The target is an ArsR family transcriptional regulator from Herpetosiphon: MDKHIKTIAQLNRLVHEPVRLQVMSYLATVDEADFLYLMNELELTQGNLGSHMSKLEAEGYISVTKEFVARRPRTSYRLTSDGKVAIKQYWRLMRSIASDVND

The starting binder is a 117-residue nanobody: QVQLQESGGGLVQPGGSLRLSCAASGSSLSRYIRGWYRQAPGKQREPVAISILPSVTLYAEPVKGRFTISRDNAQNKVYLQMNSLKPEDTAVYYCWLVNARERSFSWGQGTQVTVSS

Predicted starting complex, target first:
Amino acid sequence: MDKHIKTIAQLNRLVHEPVRLQVMSYLATVDEADFLYLMNELELTQGNLGSHMSKLEAEGYISVTKEFVARRPRTSYRLTSDGKVAIKQYWRLMRSIASDVND
Amino acid sequence: QVQLQESGGGLVQPGGSLRLSCAASGSSLSRYIRGWYRQAPGKQREPVAISILPSVTLYAEPVKGRFTISRDNAQNKVYLQMNSLKPEDTAVYYCWLVNARERSFSWGQGTQVTVSS
């Protein structure tokens, strides 16, 4: 029996996506991050990154702050409590898969 | 489907250095989380160094300041530079990555590092 079938099916589909996984994993290590920083680090267009962030916000995993700093627009993000739980659970499941492979 | 192969392990004296290398094949991994894990005899596999973004890395507390993870996305390689090695660093070291696009989780076969007089 393939022990990974159940665990893979339990992976959060919104989090298990290259851009969103990197964003959420990074946000779990910092208090907040701004849009320009993430866009540069991920090498994405404004529209592409914005689409991913909108999906995370719609699921309730991040909160968005839009403001002006030195007369420039600034958008920044934080994990919500639901987002923190989701990314922790994602990595816990991934570690479980790793342990099963070692058996 | 990504295949990972570690190299650079061996026997080294305490205080010595080793550089582990991990070659990836099967797809481009330029944007994915990657890292190094280790498993000492009788212990569960534990994270050593994780590269989340090119400029964002996490290190396990026992290795901070001694180990450095780095990327070579052009050659699909990841490295672990290990300095000031201690007997407690003796373990099998595994390269690891998340390829979220392919919905896959990959481990290498491991390379033995032994720190002993």

The target site is mostly helical, with hydrophobic residues such as Leu21, Tyr26, Trp91 and Met94 alongside polar ones such as His16, Gln22, Glu41 and Glu43. All structures and binding outcomes here are computed predictions, not measurements. Numbering is sequential along each chain and follows no antibody scheme.

## Design 1

With P54G in CDR2 and F105Y in CDR3, predicted binding goes down. Neither this design nor the starting one docks reliably, so contacts cannot say why.

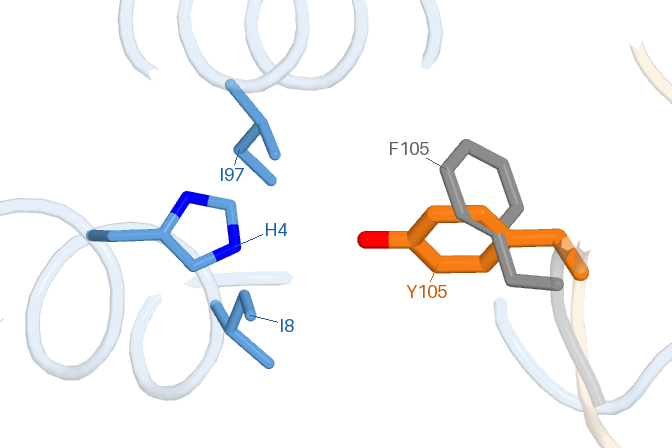
F105Y near target His4, Ile8 and Ile97, with the old binder overlaid on the new pose (old side chain gray, new orange, target blue). Throughout, dashed lines are the polar contacts of just the one model drawn; the discussion ignores those that don't recur across predictions.

## Design 2

The predicted verdict on L53F in CDR2 with A100L in CDR3 is an impaired binder. Both add bulk, but the pose remains too uncertain to interpret.

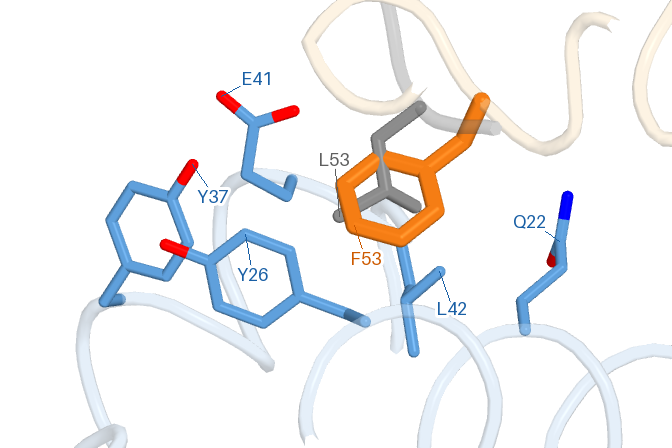
L53F near target Gln22, Tyr26 and Leu42.

## Design 3

With W96Y and F105L, both in CDR3, the modelled grip loosens. Again, no dependable structure explains it.

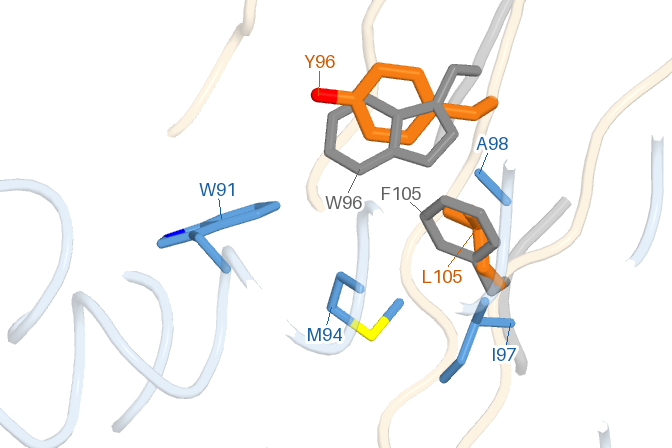
W96Y and F105L near target Trp91, Met94 and Ile97.

## Design 4

Y32H in CDR1 with P54K in CDR2 is predicted to be a large improvement. A confident pose emerges, in which binder Lys54 forms a salt bridge with target Glu43 and lies against Glu41, adding a backbone hydrogen bond there. Binder His32 makes no lasting contact.

Lysine offers a positive charge and a backbone NH, both absent from proline, which plausibly suits this acidic patch, though neither substitution is tested alone. Both carry forward into the best design so far.

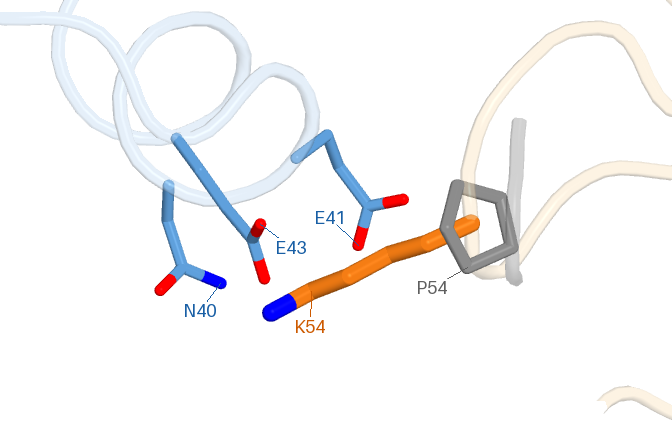
P54K near target Asn40, Glu41 and Glu43.

## Design 5

In this model, S55A in CDR2 and F105G leave the binder far worse at binding. They remove the hydroxyl that hydrogen-bonds to target Glu41 and the ring that covers target Met94 and Ile97. The pose becomes uncertain, and either loss could be responsible.

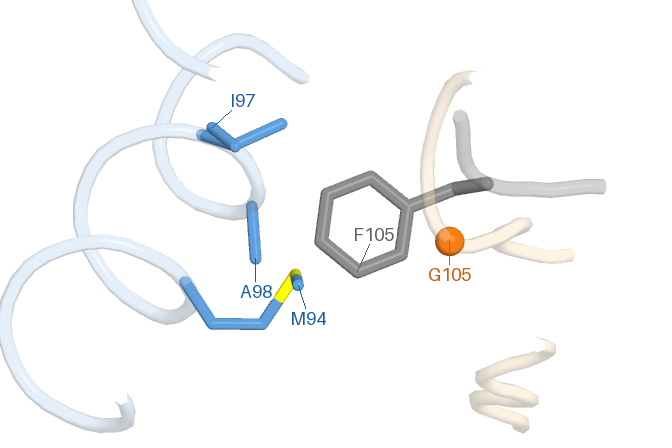
F105G near target Met94, Ile97 and Ala98.

## Design 6

If you make L58Q in CDR2, predicted binding goes up. Leucine rests against target Thr29, whereas glutamine only grazes it. Elsewhere, binder Arg31 gains contact with target Leu44, and binder Ile52 leaves target Gln22. A polar residue may suit this edge of the interface better. The substitution is kept.

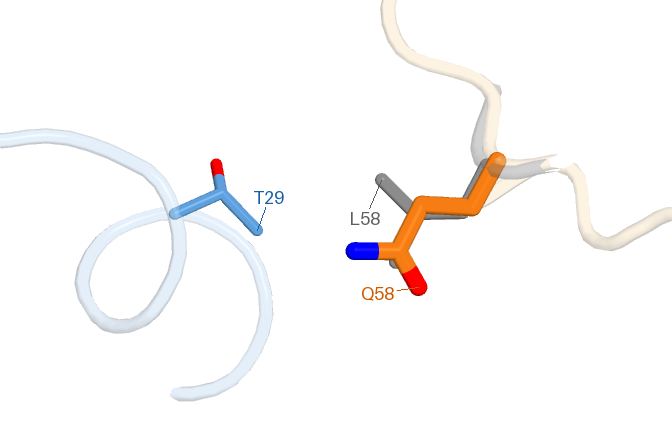
L58Q beside target Thr29.

## Design 7

For V98F in CDR3, the computed verdict is a severely impaired binder. Valine nestles among target Leu21, Trp91 and Met94, while the phenylalanine variant has no reliable pose. The ring is probably too large for this hydrophobic space.

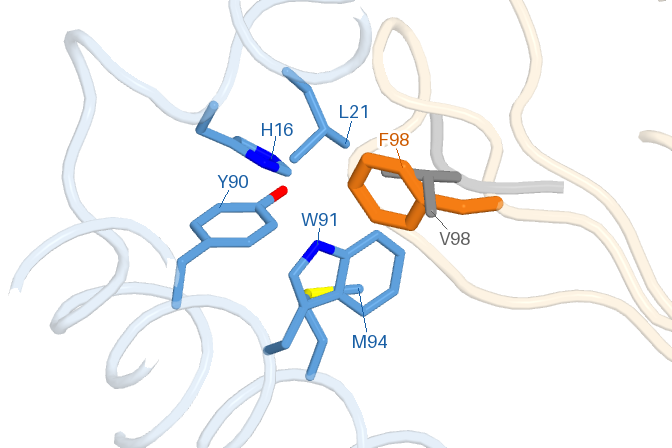
V98F near target Leu21, Trp91 and Met94.

## Design 8

With V56T in CDR2 alongside V98F, the predicted grip loosens sharply. Binder Val56 normally touches target Tyr26, but the docking is again uncertain. V98F alone does similar damage, so this says little about threonine.

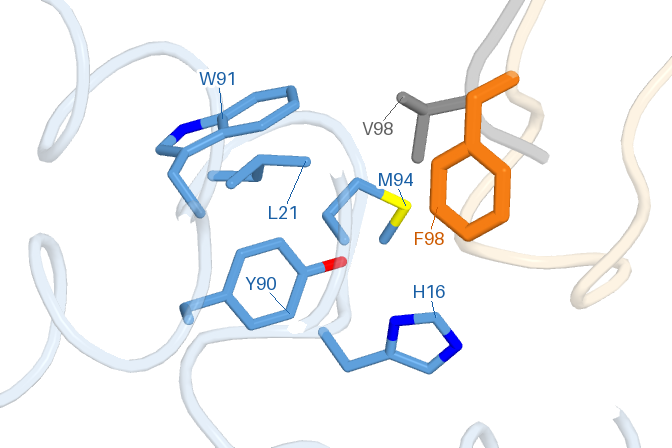
V98F with target His16, Leu21 and Trp91.

## Design 9

V56T with N99L in CDR3 is predicted to be a setback. Binder Thr56 still meets target Tyr26, while Leu99 loses asparagine's faint touch on target His16. Binder Arg31 and Arg103 also part from target Leu44 and His16, respectively. The cost could lie in added polarity beside the tyrosine or in a shifted CDR3.

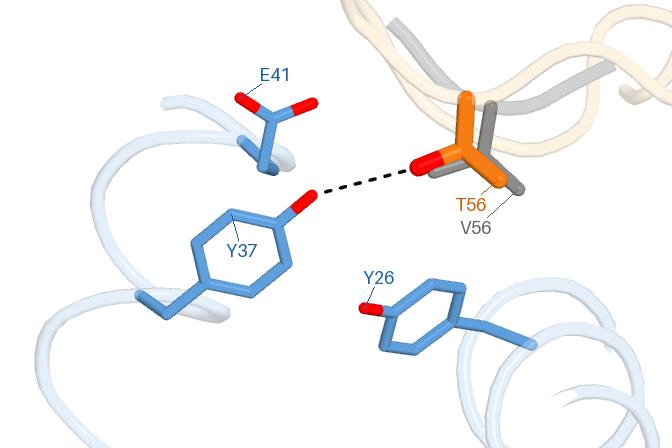
V56T near target Tyr26, Tyr37 and Glu41.

## Design 10

In this model, L53F alone makes binding far worse. Leucine fits among target Gln22, Tyr26, Glu41 and Leu42. Phenylalanine keeps these neighbours and reaches target Tyr37 and Leu38, while binder Ile52 gains a backbone hydrogen bond to target Gln22.

However, backbone hydrogen bonds disappear from binder Arg31 to target Gln22, and from binder Lys54 and Ser55 to target Glu41. The ring seems to displace the loops, costing more than its extra packing returns.

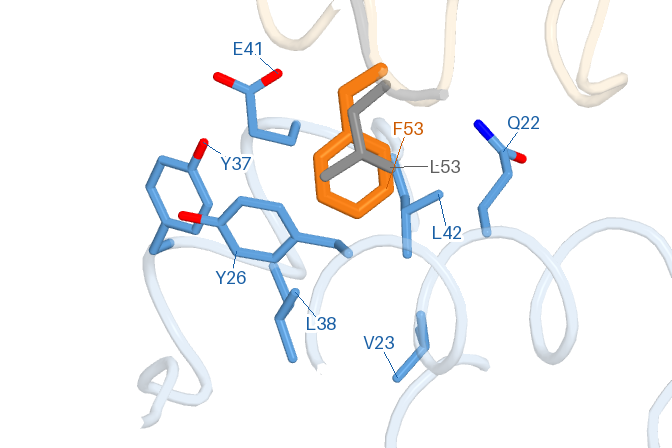
L53F among target Gln22, Tyr26, Tyr37, Leu38, Glu41 and Leu42.

## Design 11

If you make K54G and F105L, predicted binding drops steeply. Glycine cannot form the salt bridge to target Glu43, and leucine replaces the ring lying on target Met94 and Ala98. No trustworthy pose remains, and the two effects cannot be separated.

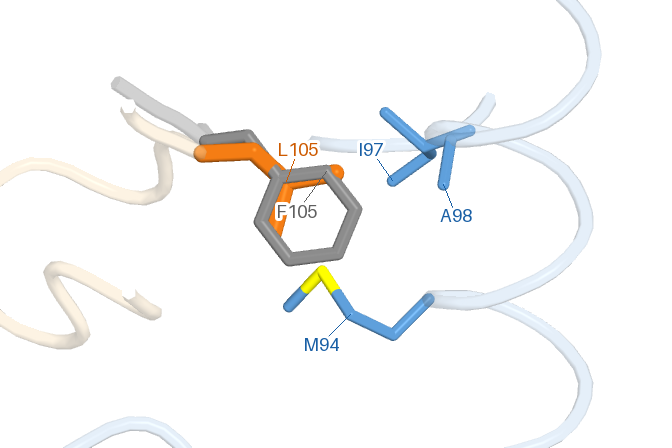
F105L near target Met94, Ile97 and Ala98.

## Design 12

The predicted verdict on R101S with S104D, both in CDR3, is an improved binder. Binder position 101 has no stable contact before or after. At 104, serine only brushes target His16, whereas aspartate hydrogen-bonds to target His4. Binder Arg45 and Ile50 also gain packing against target Val101 and Trp91, respectively.

The new bond may help, as may a less positive loop near target Arg13. Both substitutions join the best design so far.

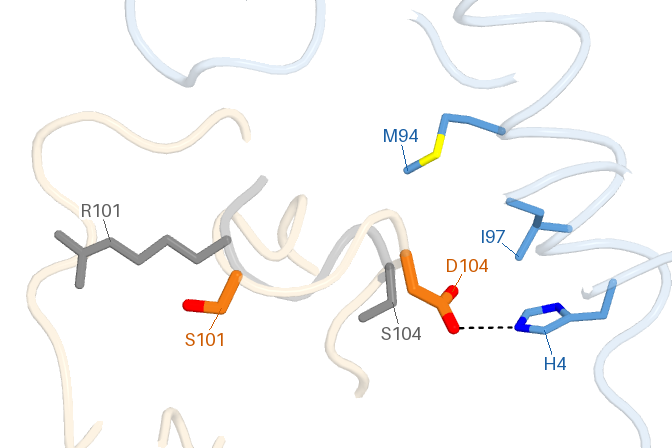
R101S and S104D with target His4, Met94 and Ile97.

## Design 13

With I52F in CDR2 and R103G in CDR3, the modelled grip loosens greatly. Beforehand, binder Ile52 sits against target Ser25 and Tyr26, and binder Arg103 stretches across target Ile8, Leu11, Arg13 and His16, hydrogen-bonding to the Leu11 backbone. Afterwards the pose is unreliable, perhaps through crowding at 52, loss of the long arginine, or both.

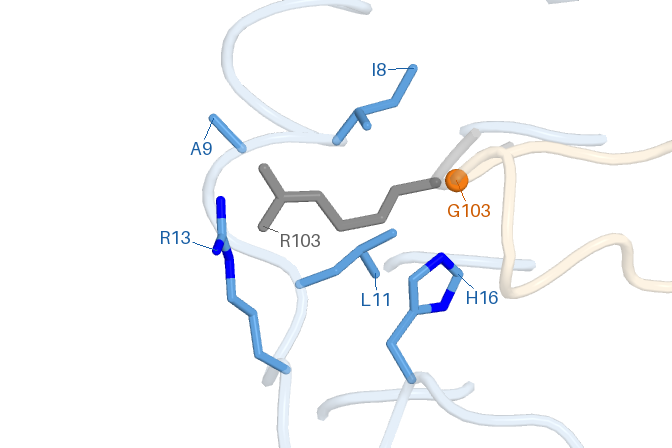
R103G near target Ile8, Leu11, Arg13 and His16.

## Design 14

K54T with R103Q is predicted to be a major setback. Binder Thr54 hydrogen-bonds to target Glu41 but lacks the Glu43 salt bridge. Binder Gln103 avoids the like charge of target Arg13, yet only skims Ile8 and His16 and loses the Leu11 bond. Either long, basic side chain may be what is missed.

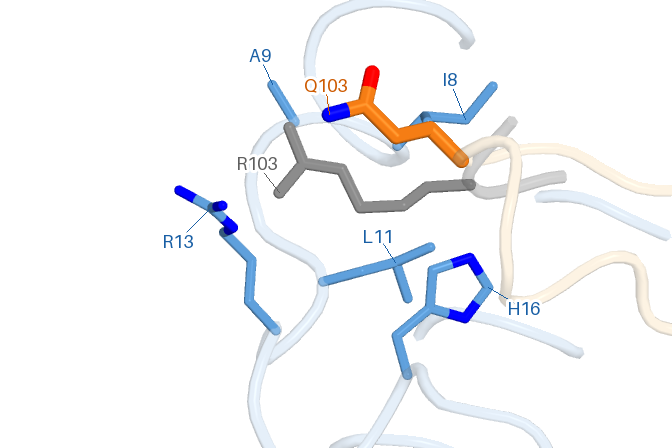
R103Q near target Ile8, Leu11, Arg13 and His16.

## Design 15

In this model, I33Y in CDR1 and V98L leave binding much weaker. Binder Tyr33 retains isoleucine's contacts with target Leu21, Gln22 and Trp91. Binder Leu98, however, trades target Leu21, Trp91 and Met94 for His16, and binder Arg31 loses its bond to target Gln22. Even leucine may be too big at 98, although the tyrosine could contribute.

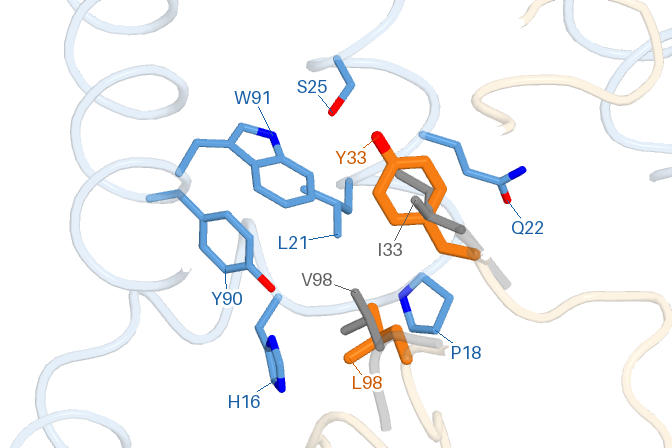
I33Y and V98L near target His16, Leu21, Gln22 and Trp91.

## Design 16

If you make W96L and A100S, predicted binding falls sharply. Binder position 96 moves from target Trp91 to Met94, while Ser100 keeps target Pro18 and adds His16 and Glu17. Binder Arg31 loses its hold on target Gln22, Glu43 and Leu44. Losing the contact between the two tryptophans is a plausible cause, but is not isolated.

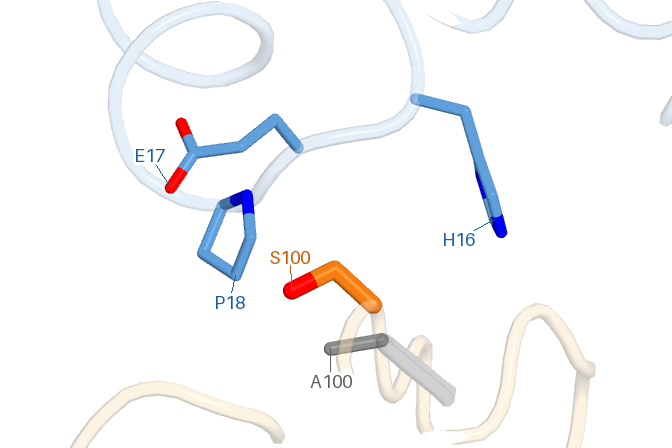
A100S near target His16, Glu17 and Pro18.

## Design 17

For V98F with E102R in CDR3, the computed verdict is a badly impaired binder. Position 102 makes no steady contact either way. Binder Phe98 touches target His16, Pro18 and Leu21, giving up valine's contacts with Trp91 and Met94. This again suggests that larger residues cannot sit where valine does.

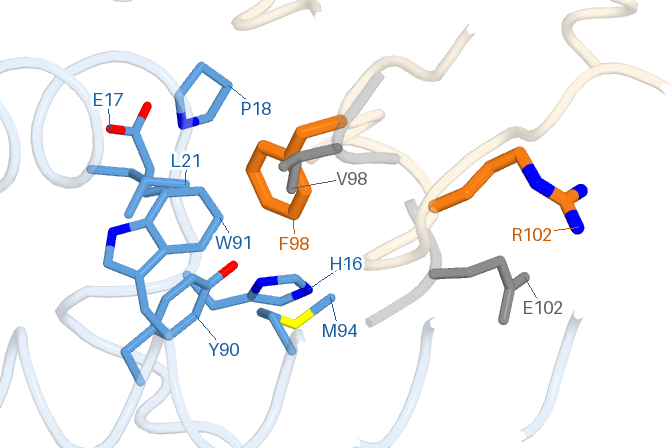
V98F and E102R with target His16, Pro18, Leu21 and Trp91.

## Design 18

With L53P, the predicted grip loosens drastically. Leucine's seat among target Gln22, Tyr26, Glu41 and Leu42 gives way to an uncertain pose. Proline probably underfills the space and constrains the backbone next to the residues that bond to target Glu41.

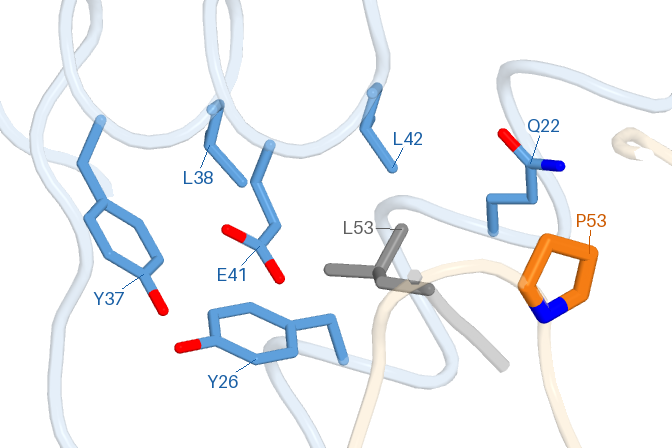
L53P near target Gln22, Tyr26, Glu41 and Leu42.

## Design 19

S55R with V56M is predicted to be a large setback. Binder Ser55 hydrogen-bonds to target Glu41 and binder Val56 leans on target Tyr26, but the variant cannot be placed confidently. The longer side chains may not fit this close approach.

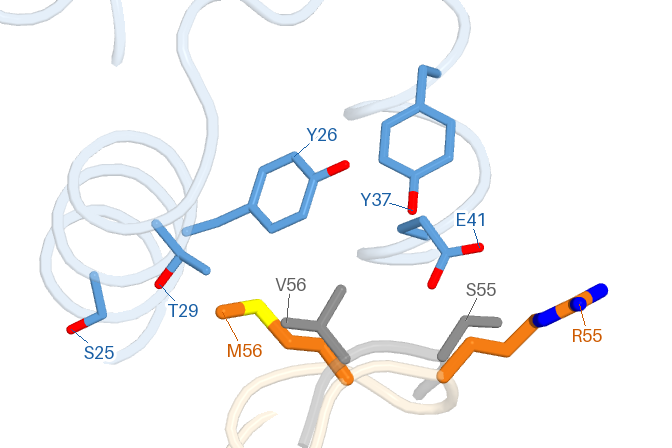
S55R and V56M near target Tyr26, Tyr37 and Glu41.

## What the predictions favor

The best overall is Design 12, which carries Y32H, P54K, L58Q, R101S and S104D and is predicted to bind far better than the start: QVQLQESGGGLVQPGGSLRLSCAASGSSLSRHIRGWYRQAPGKQREPVAISILKSVTQYAEPVKGRFTISRDNAQNKVYLQMNSLKPEDTAVYYCWLVNASERDFSWGQGTQVTVSS

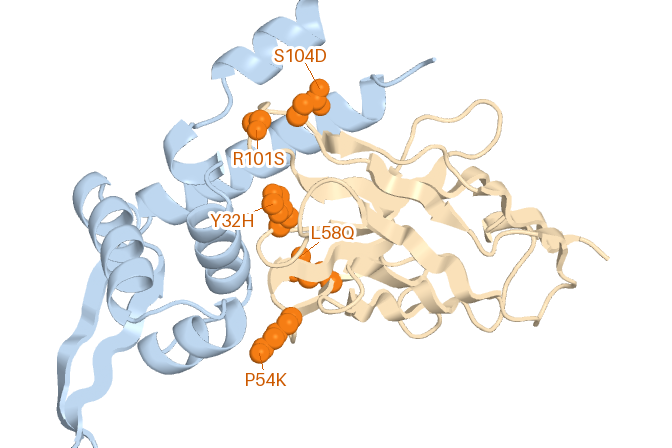
The final complex, with the target pale blue, the binder pale orange and side chains that differ from the start as orange spheres.

The predictions favor aliphatic side chains of the right size at two binder positions: valine at 98, against target Leu21, Trp91 and Met94, and leucine at 53, between target Tyr26 and Leu42. Single substitutions support both, as they do glutamine over leucine at peripheral position 58. Binder Ile33, Ile50 and Trp96 also cover target Trp91, while binder Phe105 and framework Tyr37 and Trp107 extend the packing around target Ala98.

The polar preferences are less certain, since they come from paired substitutions. The model favors binder Lys54 and Ser55 facing target Glu41 and Glu43, binder Arg103 reaching the target Leu11 backbone, and binder Asp104 beside target His4.

On these predictions, avoid extra bulk at 53 or 98, proline at 53, and changes that strip the aromatic rings from 96 and 105 or the basic side chains from 54 and 103. Added packing appears to be a poor trade when it breaks the CDR2 backbone hydrogen bonds to target Glu41.